# Side-chain swaps in a minibinder against nucleoside 2-deoxyribosyltransferase

The target was nucleoside 2-deoxyribosyltransferase from Desulfovibrio.

Target sequence: MLMFVGSHTRKLYICTSTRNLAAYRQIQEALVLSRFELQDWTRFLPKPGPDFDTRKNEDPHGAAFAYCSRALGSADMVVYIGPSGCDASAELGIAWAAGVPVWGVAGPDQRPGVMIKGCVTRWFPTVEALVDQLTRWRGW

Starting minibinder sequence: MSELEEAKRRLREAMRRNPGEDPRGLELADIFKVKDDVYVILFRDKNGKPYKFVAKGKEYLKDGEELFRKVLEQLRQ

Predicted structure:
Amino acid sequence: MLMFVGSHTRKLYICTSTRNLAAYRQIQEALVLSRFELQDWTRFLPKPGPDFDTRKNEDPHGAAFAYCSRALGSADMVVYIGPSGCDASAELGIAWAAGVPVWGVAGPDQRPGVMIKGCVTRWFPTVEALVDQLTRWRGW
Amino acid sequence: MSELEEAKRRLREAMRRNPGEDPRGLELADIFKVKDDVYVILFRDKNGKPYKFVAKGKEYLKDGEELFRKVLEQLRQ
Repeated sequence: MLMFVGSHTRKLYICTSTRNLAAYRQIQEALVLSRFELQDWTRFLPKPGPDFDTRKNEDPHGAAFAYCSRALGSADMVVYIGPSGCDASAELGIAWAAGVPVWGVAGPDQRPGVMIKGCVTRWFPTVEALVDQLTRWRGW
Repeated sequence: MSELEEAKRRLREAMRRNPGEDPRGLELADIFKVKDDVYVILFRDKNGKPYKFVAKGKEYLKDGEELFRKVLEQLRQ
């Protein structure tokens, strides 16, 4: 089956730690038939999984950084899934500076500080609730 | 070269060989796997307007000419 979904897509970036790839894939799968165009940074992971250590990712030509920074700056929506590390926190700063709305789900034991809270425009109790609202998103 | 990169290469070559079939001037932006046997294919026209397709079936990645023909057929509707 080949299906045309549409030509008025919204760019989505999922800002999270590699430890949360299950939630990442859940969102990706839920939005397959939606008008969202996922800017998928997981393509730059040499060994995607919960044990991946981003400090060991060489990124020898800056391709991952260039992709992620451009995707964040041009996104229509950023989804934040906690808990997260330093890289995801920096990404939230890029999204905030670009004026991009951020919808977030905090990790079960996460207590986000003022900087993460300041970047997130709307919090959801679960990934499922966030995705449900995304599928009903009608624009800006 | 991964299977997806080879699929992108085949599709781009098919598009290059058939420029008169495509009034929109589409370029292939990306192909990525969502889950087993499900792929998203993204094009952009000359103005940057996106065109999103979903393919269920790995066979769509094997023949870039046939895939491009089917894409153009769906856009004519």

All structures and binding effects described here were computed rather than measured, and they may be mistaken.

## 1. Y51->F/K52->L

Computed against the starting design, the first baseline, Y51->F/K52->L was strongly negative for binding. Both positions lay on binder strand 3. Y51 had rested against target F4 and S7. K52 had paired its backbone with target V5 and G6 and hydrogen-bonded to the backbone of target L31, V32, S34 and F36.

The variant could not be placed reliably on the target and was discarded. Leucine lacks lysine's hydrogen-bonding amino group, a plausible cause, although the tyrosine hydroxyl was removed at the same time.

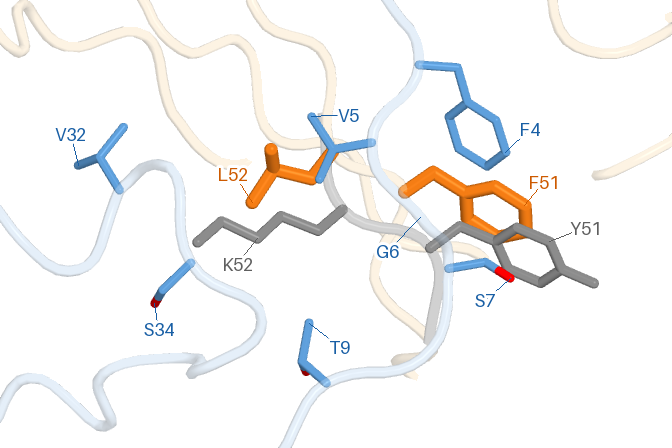
Y51->F/K52->L near target F4, V5, G6, S7, V32 and S34, with old side chains gray, new ones orange and target residues blue. These views use one predicted model apiece and draw its polar contacts as dashes; the text goes by what most predictions agree on, which may be fewer bonds.

## 2. K49->V

Modeling suggested that, upon K49->V, the binder gained a great deal of affinity. On strand 3, the lysine had lain against target S7, whereas the valine met target H8. Neighboring binder P50 also gained contact with H8, including a hydrogen bond between their backbones, while binder K56 stopped packing against target M1.

Beta-branched valine favors an extended backbone, so it may have helped the strand pair farther along the target. This variant became the baseline.

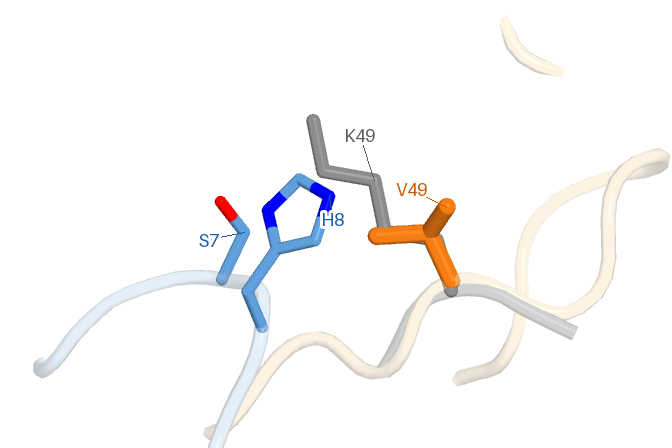
K49->V beside target S7 and H8.

## 3. K52->L/V54->M

For K52->L/V54->M, the predicted result was a large loss of binding relative to the baseline. On strand 3, V54 had paired with the backbone of target M3 and nestled against target V5, V32 and L33. No dependable bound arrangement emerged, and both swaps were dropped.

The longer methionine may have crowded that nonpolar patch. However, this variant shared K52->L with the first, which drew suspicion to the loss of the lysine's hydrogen bonds.

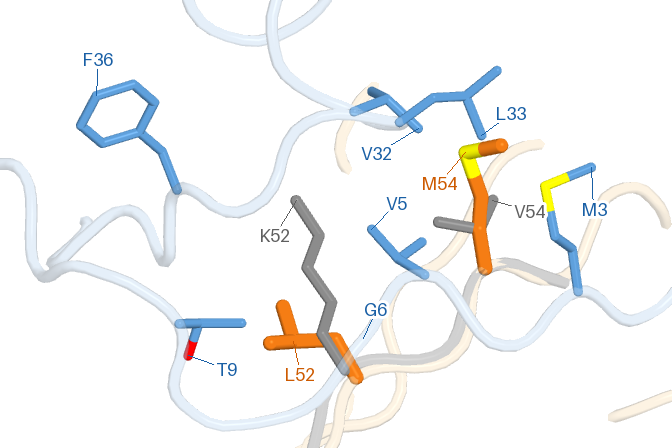
K52->L/V54->M laid onto the earlier design's pose, near target M3, V5, G6, V32, L33 and F36.

## 4. K35->E/L75->Y

The computed effect of K35->E/L75->Y on binding was sharply negative. K35, on binder strand 1, had touched target E29, and L75, on helix 3, had touched target F4. The variant's position on the target was uncertain, and the baseline stood.

Glutamate could have been repelled by E29, or tyrosine could have been too bulky beside F4. The paired swap did not distinguish these possibilities.

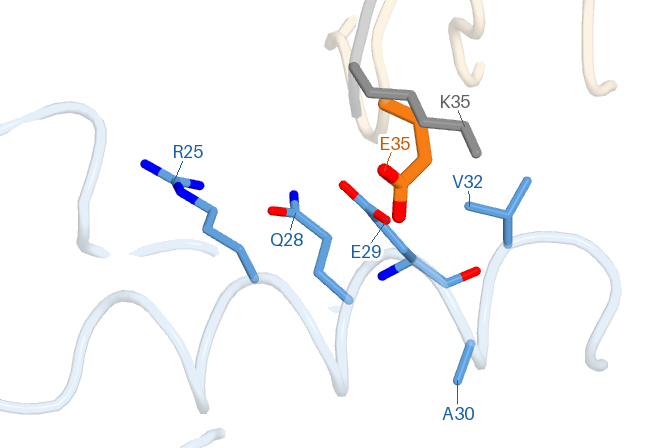
K35->E laid onto the earlier design's pose, near target R25, Q28, E29 and V32.

## 5. P50->R/K56->L

Upon P50->R/K56->L, the binder was predicted to gain affinity. The swaps sat toward opposite ends of strand 3. R50 kept proline's backbone pairing with target H8, added a hydrogen bond to the backbone of target T9, and formed salt bridges with target E37 and D76, though it also approached the positive target K11. L56 kept the backbone bond to target M1 and restored packing against it. Binder K52 lost its contact with T9.

Either the added polar contacts or the nonpolar cover for M1 could have helped. Both swaps were carried forward.

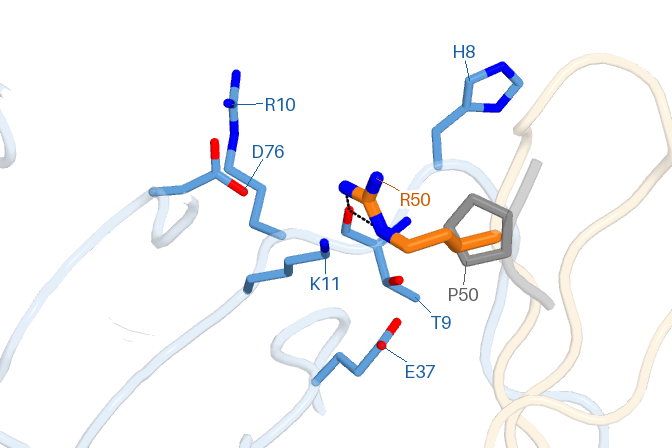
P50->R among target H8, T9, R10, K11, E37 and D76.

## 6. V54->H/K70->D

Predicted binding for V54->H/K70->D fell far below the baseline, and neither swap was kept. Binder V54 had fitted against target V5 and V32, while K70, on helix 3, had only grazed target L2. The variant gave no trustworthy complex to inspect.

Position 54 was the likelier source of the loss, since a larger, polar ring would suit a site between two valines poorly. A contribution from the aspartate could not be excluded.

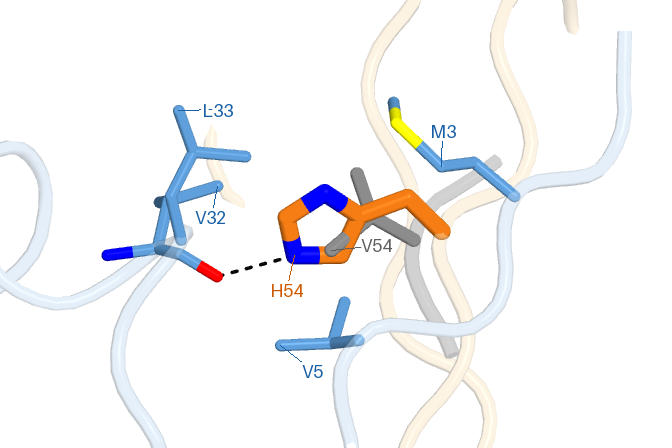
V54->H near target M3, V5, V32 and L33.

## 7. K70->Q

Computed against the baseline, K70->Q was flat for binding. Like the lysine before it, the glutamine on helix 3 made only glancing contact with target L2. A positive charge therefore appeared unnecessary at this peripheral position. The baseline retained K70.

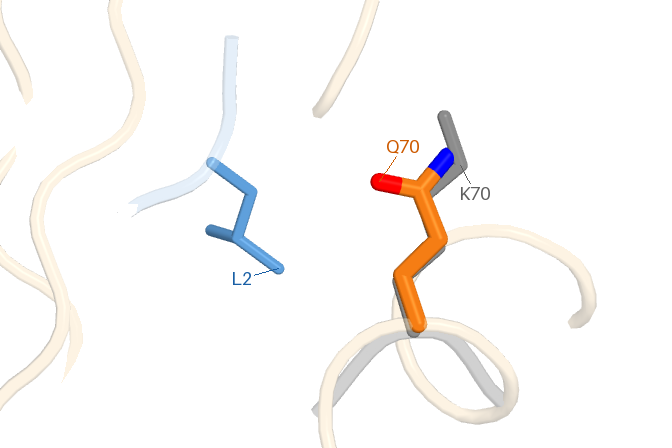
K70->Q beside target L2.

## 8. F32->Q/Q74->L

Modeling indicated that F32->Q/Q74->L raised the binder's affinity. On strand 1, F32 had merely brushed target Q28, L38 and D40. Its replacement hydrogen-bonded to the L38 backbone and lay against D40. On helix 3, Q74 had hydrogen-bonded to the backbone of target L2 and F4 and touched F4. Leucine gave up those bonds but packed against target L2, M3 and F4.

Each swap plausibly matched its surroundings better, one polar and the other hydrophobic, but their contributions were not separated. Both entered the baseline.

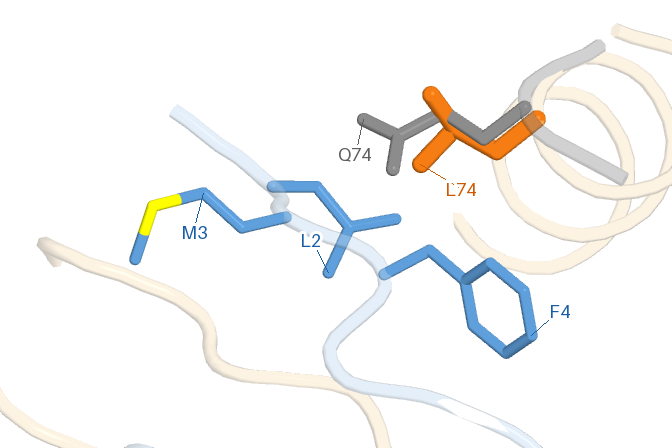
Q74->L beside target L2, M3 and F4.

## 9. I41->V/K52->M

The I41->V/K52->M variant showed a large loss of predicted binding and was set aside. I41, on binder strand 2, had scarcely reached target L2, and valine made no consistent contact. M52 preserved the backbone pairing with target V5 and G6 and packed against target V5, T9 and V32, but the hydrogen bonds to target L31, V32, S34 and F36 disappeared. Binder V34 also lost contact with V32.

Methionine approximates lysine's shape without its charged tip, so the result suggested that packing could not replace those bonds. The accompanying swap left some doubt.

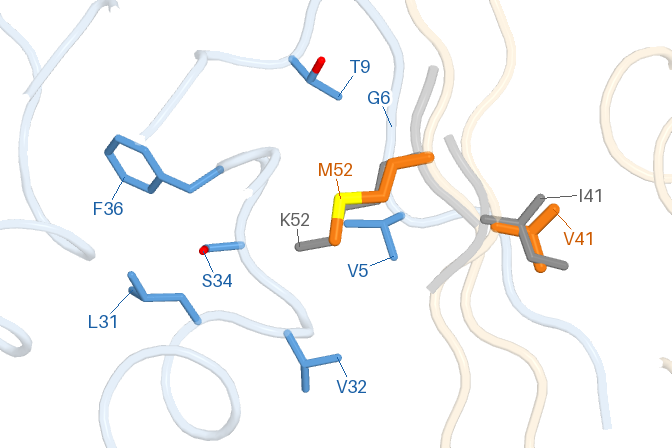
I41->V/K52->M with target V5, G6, T9, L31, V32, S34 and F36.

## 10. D30->E/R50->N

In the computed comparison, D30->E/R50->N was neutral for binding. On strand 1, D30 had formed a salt bridge with target R43, whereas E30 sat near the like-charged target D40. N50 kept the backbone pairing with target H8 and still touched target E37, but it lost arginine's salt bridge to E37 and hydrogen bond to target T9.

Removing the arginine also removed a positive charge near target R10 and K11, which may have offset the losses. Neither salt bridge seemed indispensable. The baseline was unchanged.

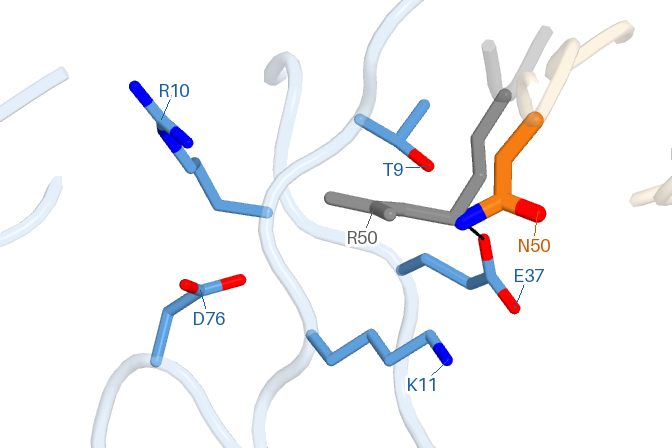
R50->N among target T9, R10, K11, E37 and D76.

## 11. V34->S/F53->Q

With V34->S/F53->Q, the binder lost much of its modeled affinity. V34, on strand 1, had leaned on Q28, E29 and V32 of a target helix. F53, on strand 3, had covered target L2, M3 and F4. No convincing binding geometry was found, and the variant was rejected.

Both swaps put polar groups where nonpolar side chains had packed, so either or both could have weakened the interface.

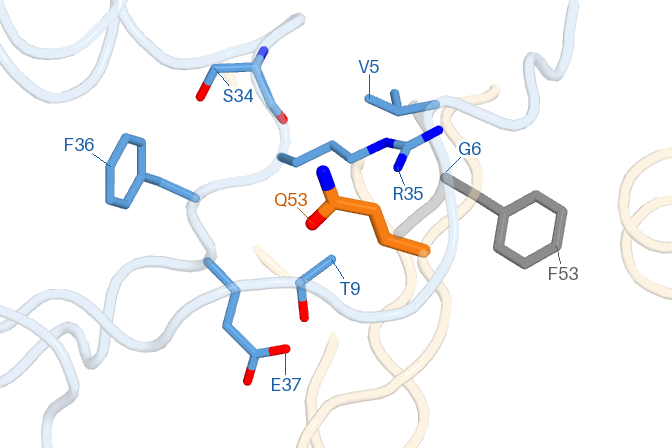
F53->Q laid onto the earlier design's pose, with target V5, G6, T9, S34, F36 and E37.

## 12. K52->G

For K52->G alone, the prediction was a large loss of binding relative to the baseline. Glycine still paired with the backbone of target V5 and G6, but it neither packed against V5 nor bonded to target L31, V32, S34 and F36. Nearby packing shifted too: binder F53 and L74 lost contact with target L2 and F4, respectively, while binder V54 reached target L33.

This single swap isolated the importance of the lysine side chain, for which strand pairing apparently could not compensate. K52 stayed.

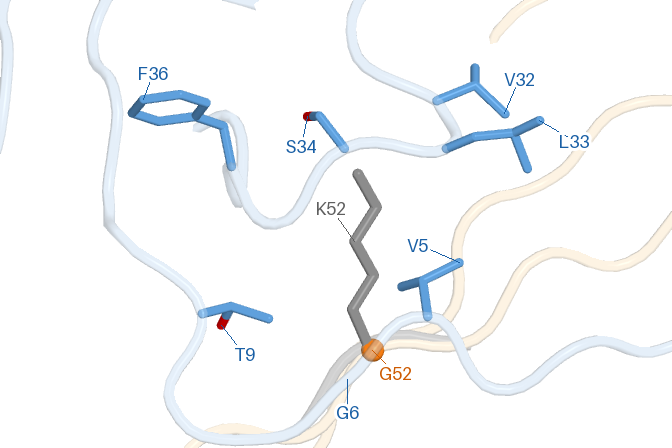
K52->G near target V5, G6, V32, L33, S34 and F36.

## 13. K52->Y

Computed against the baseline, K52->Y was strongly negative for binding and was not adopted. Tyrosine maintained the strand pairing and lay against target V5 and H8, yet it made none of lysine's bonds to target L31, V32, S34 and F36. Binder Q32 also lost its packing with target D40.

Neither bulk nor a hydroxyl substituted for lysine. A likely explanation was that its ammonium group could engage several backbone carbonyls where the target helix ended, which leucine, methionine, glycine and tyrosine could not do.

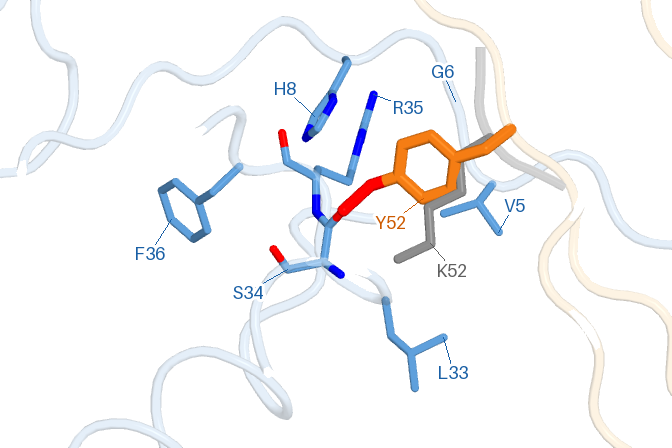
K52->Y with the old binder laid onto the new pose, near target V5, G6, H8, S34 and F36.

## 14. K35->N/A55->S

Modeling suggested that, upon K35->N/A55->S, the binder retained its affinity. In this baseline, K35 on strand 1 only skimmed target E29, and A55 on strand 3 only skimmed target M1 and L2. Their replacements were equally loosely engaged, which probably explained why small polar residues were tolerated. Neither swap was carried forward.

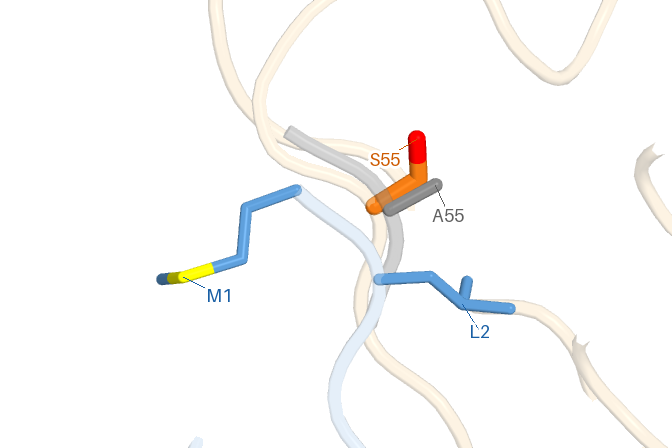
A55->S beside target M1 and L2.

## 15. L74->F

Predicted binding for L74->F was on a par with the baseline. From helix 3, phenylalanine reached target L2 and F4 as leucine had, but both it and binder F53 lost packing against target M3. The site appeared to accept either an aliphatic or an aromatic hydrophobe, with no reward for added size. Leucine was retained.

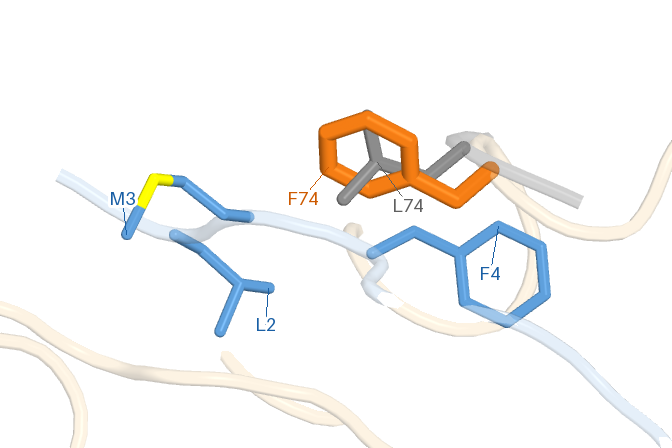
L74->F beside target L2, M3 and F4.

## 16. V49->Y/L67->K

The computed effect of V49->Y/L67->K was negative for binding, so the baseline stood. On strand 3, Y49 kept valine's contact with target H8. On helix 3, L67 had packed against target L2, which K67 hardly reached, and binder L74 also lost its contacts with target M3 and F4.

These changes pointed to the charged lysine disturbing a hydrophobic cluster, although the tyrosine was not tested separately and may have shared the cost.

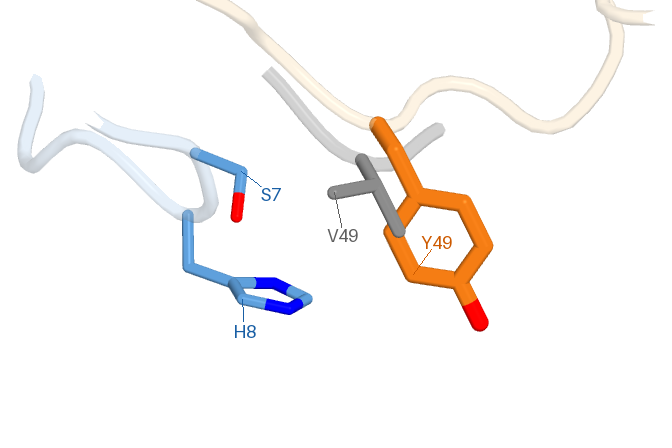
V49->Y beside target S7 and H8.

## 17. K33->Q/F53->I

After K33->Q/F53->I, the binder was predicted to keep about the same affinity. Position 33, on strand 1, remained at the fringe of target Q28. On strand 3, isoleucine held phenylalanine's contact with target F4 but not those with target L2 and M3. Meanwhile, binder K52 gained packing against target V32, and binder Y60 bonded to the backbone of target M1.

Set beside the earlier glutamine variant, this suggested that nonpolar character mattered more at position 53 than an aromatic ring. Neither swap was kept.

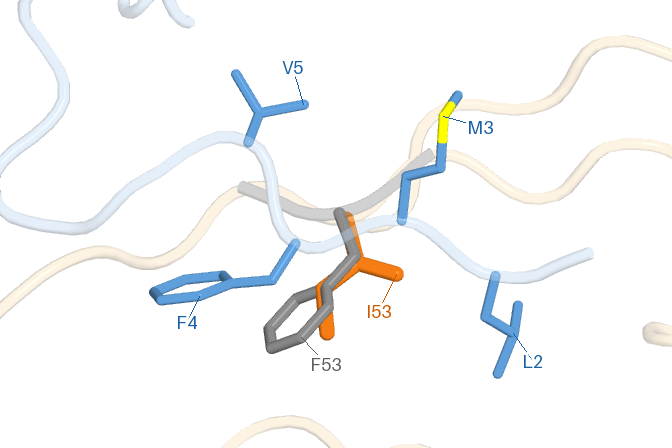
F53->I near target L2, M3, F4 and V5.

## 18. R50->M

For R50->M, the predicted result was parity with the baseline. Methionine preserved the backbone pairing with target H8 and lay against target T9 and E37. It gave up the E37 salt bridge and the T9 hydrogen bond, but also avoided placing a positive charge near target R10 and K11. Some packing by binder Q32, F53 and L74 was lost without evident cost.

Arginine's charge thus seemed to offer little net benefit. The gain in variant 5 may instead have come from replacing proline or from L56. R50 remained in the baseline.

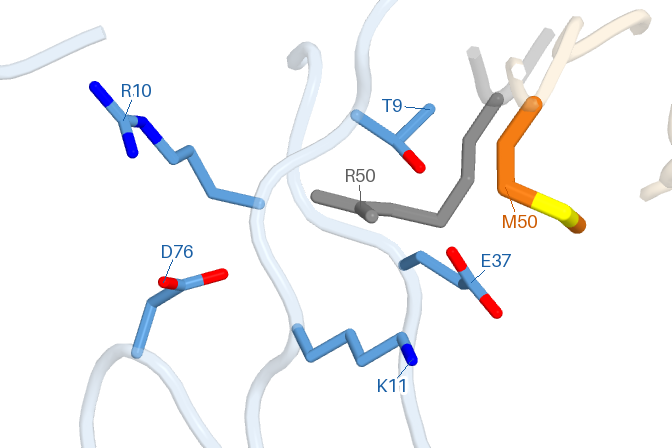
R50->M among target T9, R10, K11, E37 and D76.

## 19. K8->Y/Y60->L

Computed against the baseline, K8->Y/Y60->L left binding essentially level. Binder K8, on helix 1, had sat near the like-charged target R43, whereas the tyrosine had no persistent target contact. On helix 2, Y60 had covered target M1 and L2, while leucine reached only L2. Binder F53 also lost contact with target M3.

Relief of repulsion may have balanced the reduced packing, or both effects may have been small. The swaps were not retained.

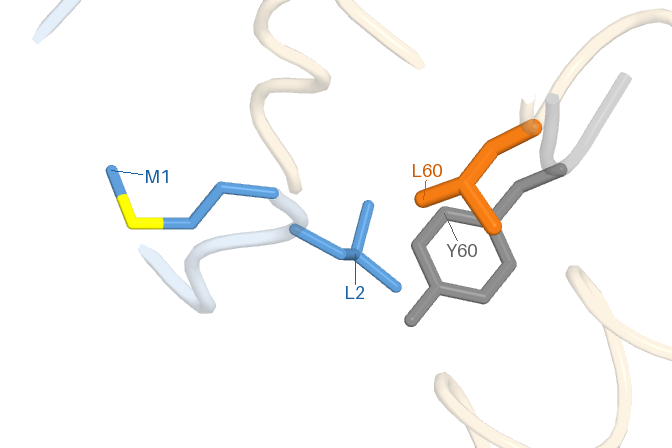
Y60->L beside target M1 and L2.

## The resulting design and the target's preferences

The best design was variant 8, which carried F32->Q/K49->V/P50->R/K56->L/Q74->L. Its predicted binding was far better than that of the starting design, and its interface was modeled with confidence.

Final sequence: MSELEEAKRRLREAMRRNPGEDPRGLELADIQKVKDDVYVILFRDKNGVRYKFVALGKEYLKDGEELFRKVLELLRQ

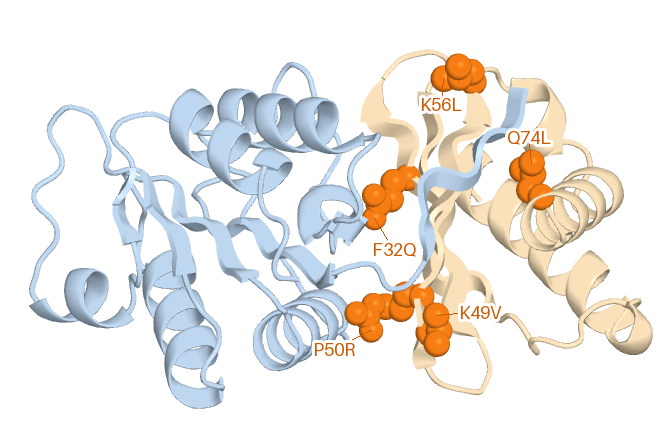
The whole final complex, with the target pale blue, the binder pale orange and side chains that differ from the start shown as orange spheres.

The predictions favored a binder whose strand 3 paired along the target's N-terminal segment, from M1 to H8. The clearest side-chain requirement was lysine at binder position 52, bonding to the backbone of target L31, V32, S34 and F36. Every variant that replaced it fared far worse. Valine at position 49 gave the only gain traceable to a single swap, apparently by extending the pairing to H8.

Around that strand, the predictions favored hydrophobic packing. Binder Y51, F53, L56, Y60, L67, L74 and L75 covered target M1 through F4, V54 fitted against target V5 and V32, and V34 met the target helix. Other hydrophobes were tolerated at positions 53, 60 and 74. Glutamine at binder position 32, adopted together with L74, supplied a hydrogen bond to the target L38 backbone. Charge seemed less important at position 50, which accepted methionine or asparagine, and peripheral positions 33, 35 and 70 accepted neutral amides.

Above all, the predictions argued against replacing K52. With less certainty, because the swaps came in pairs, they also disfavored polar or charged residues at binder positions 34, 53 and 67, larger side chains at 54 and 75, and a negative charge facing target E29.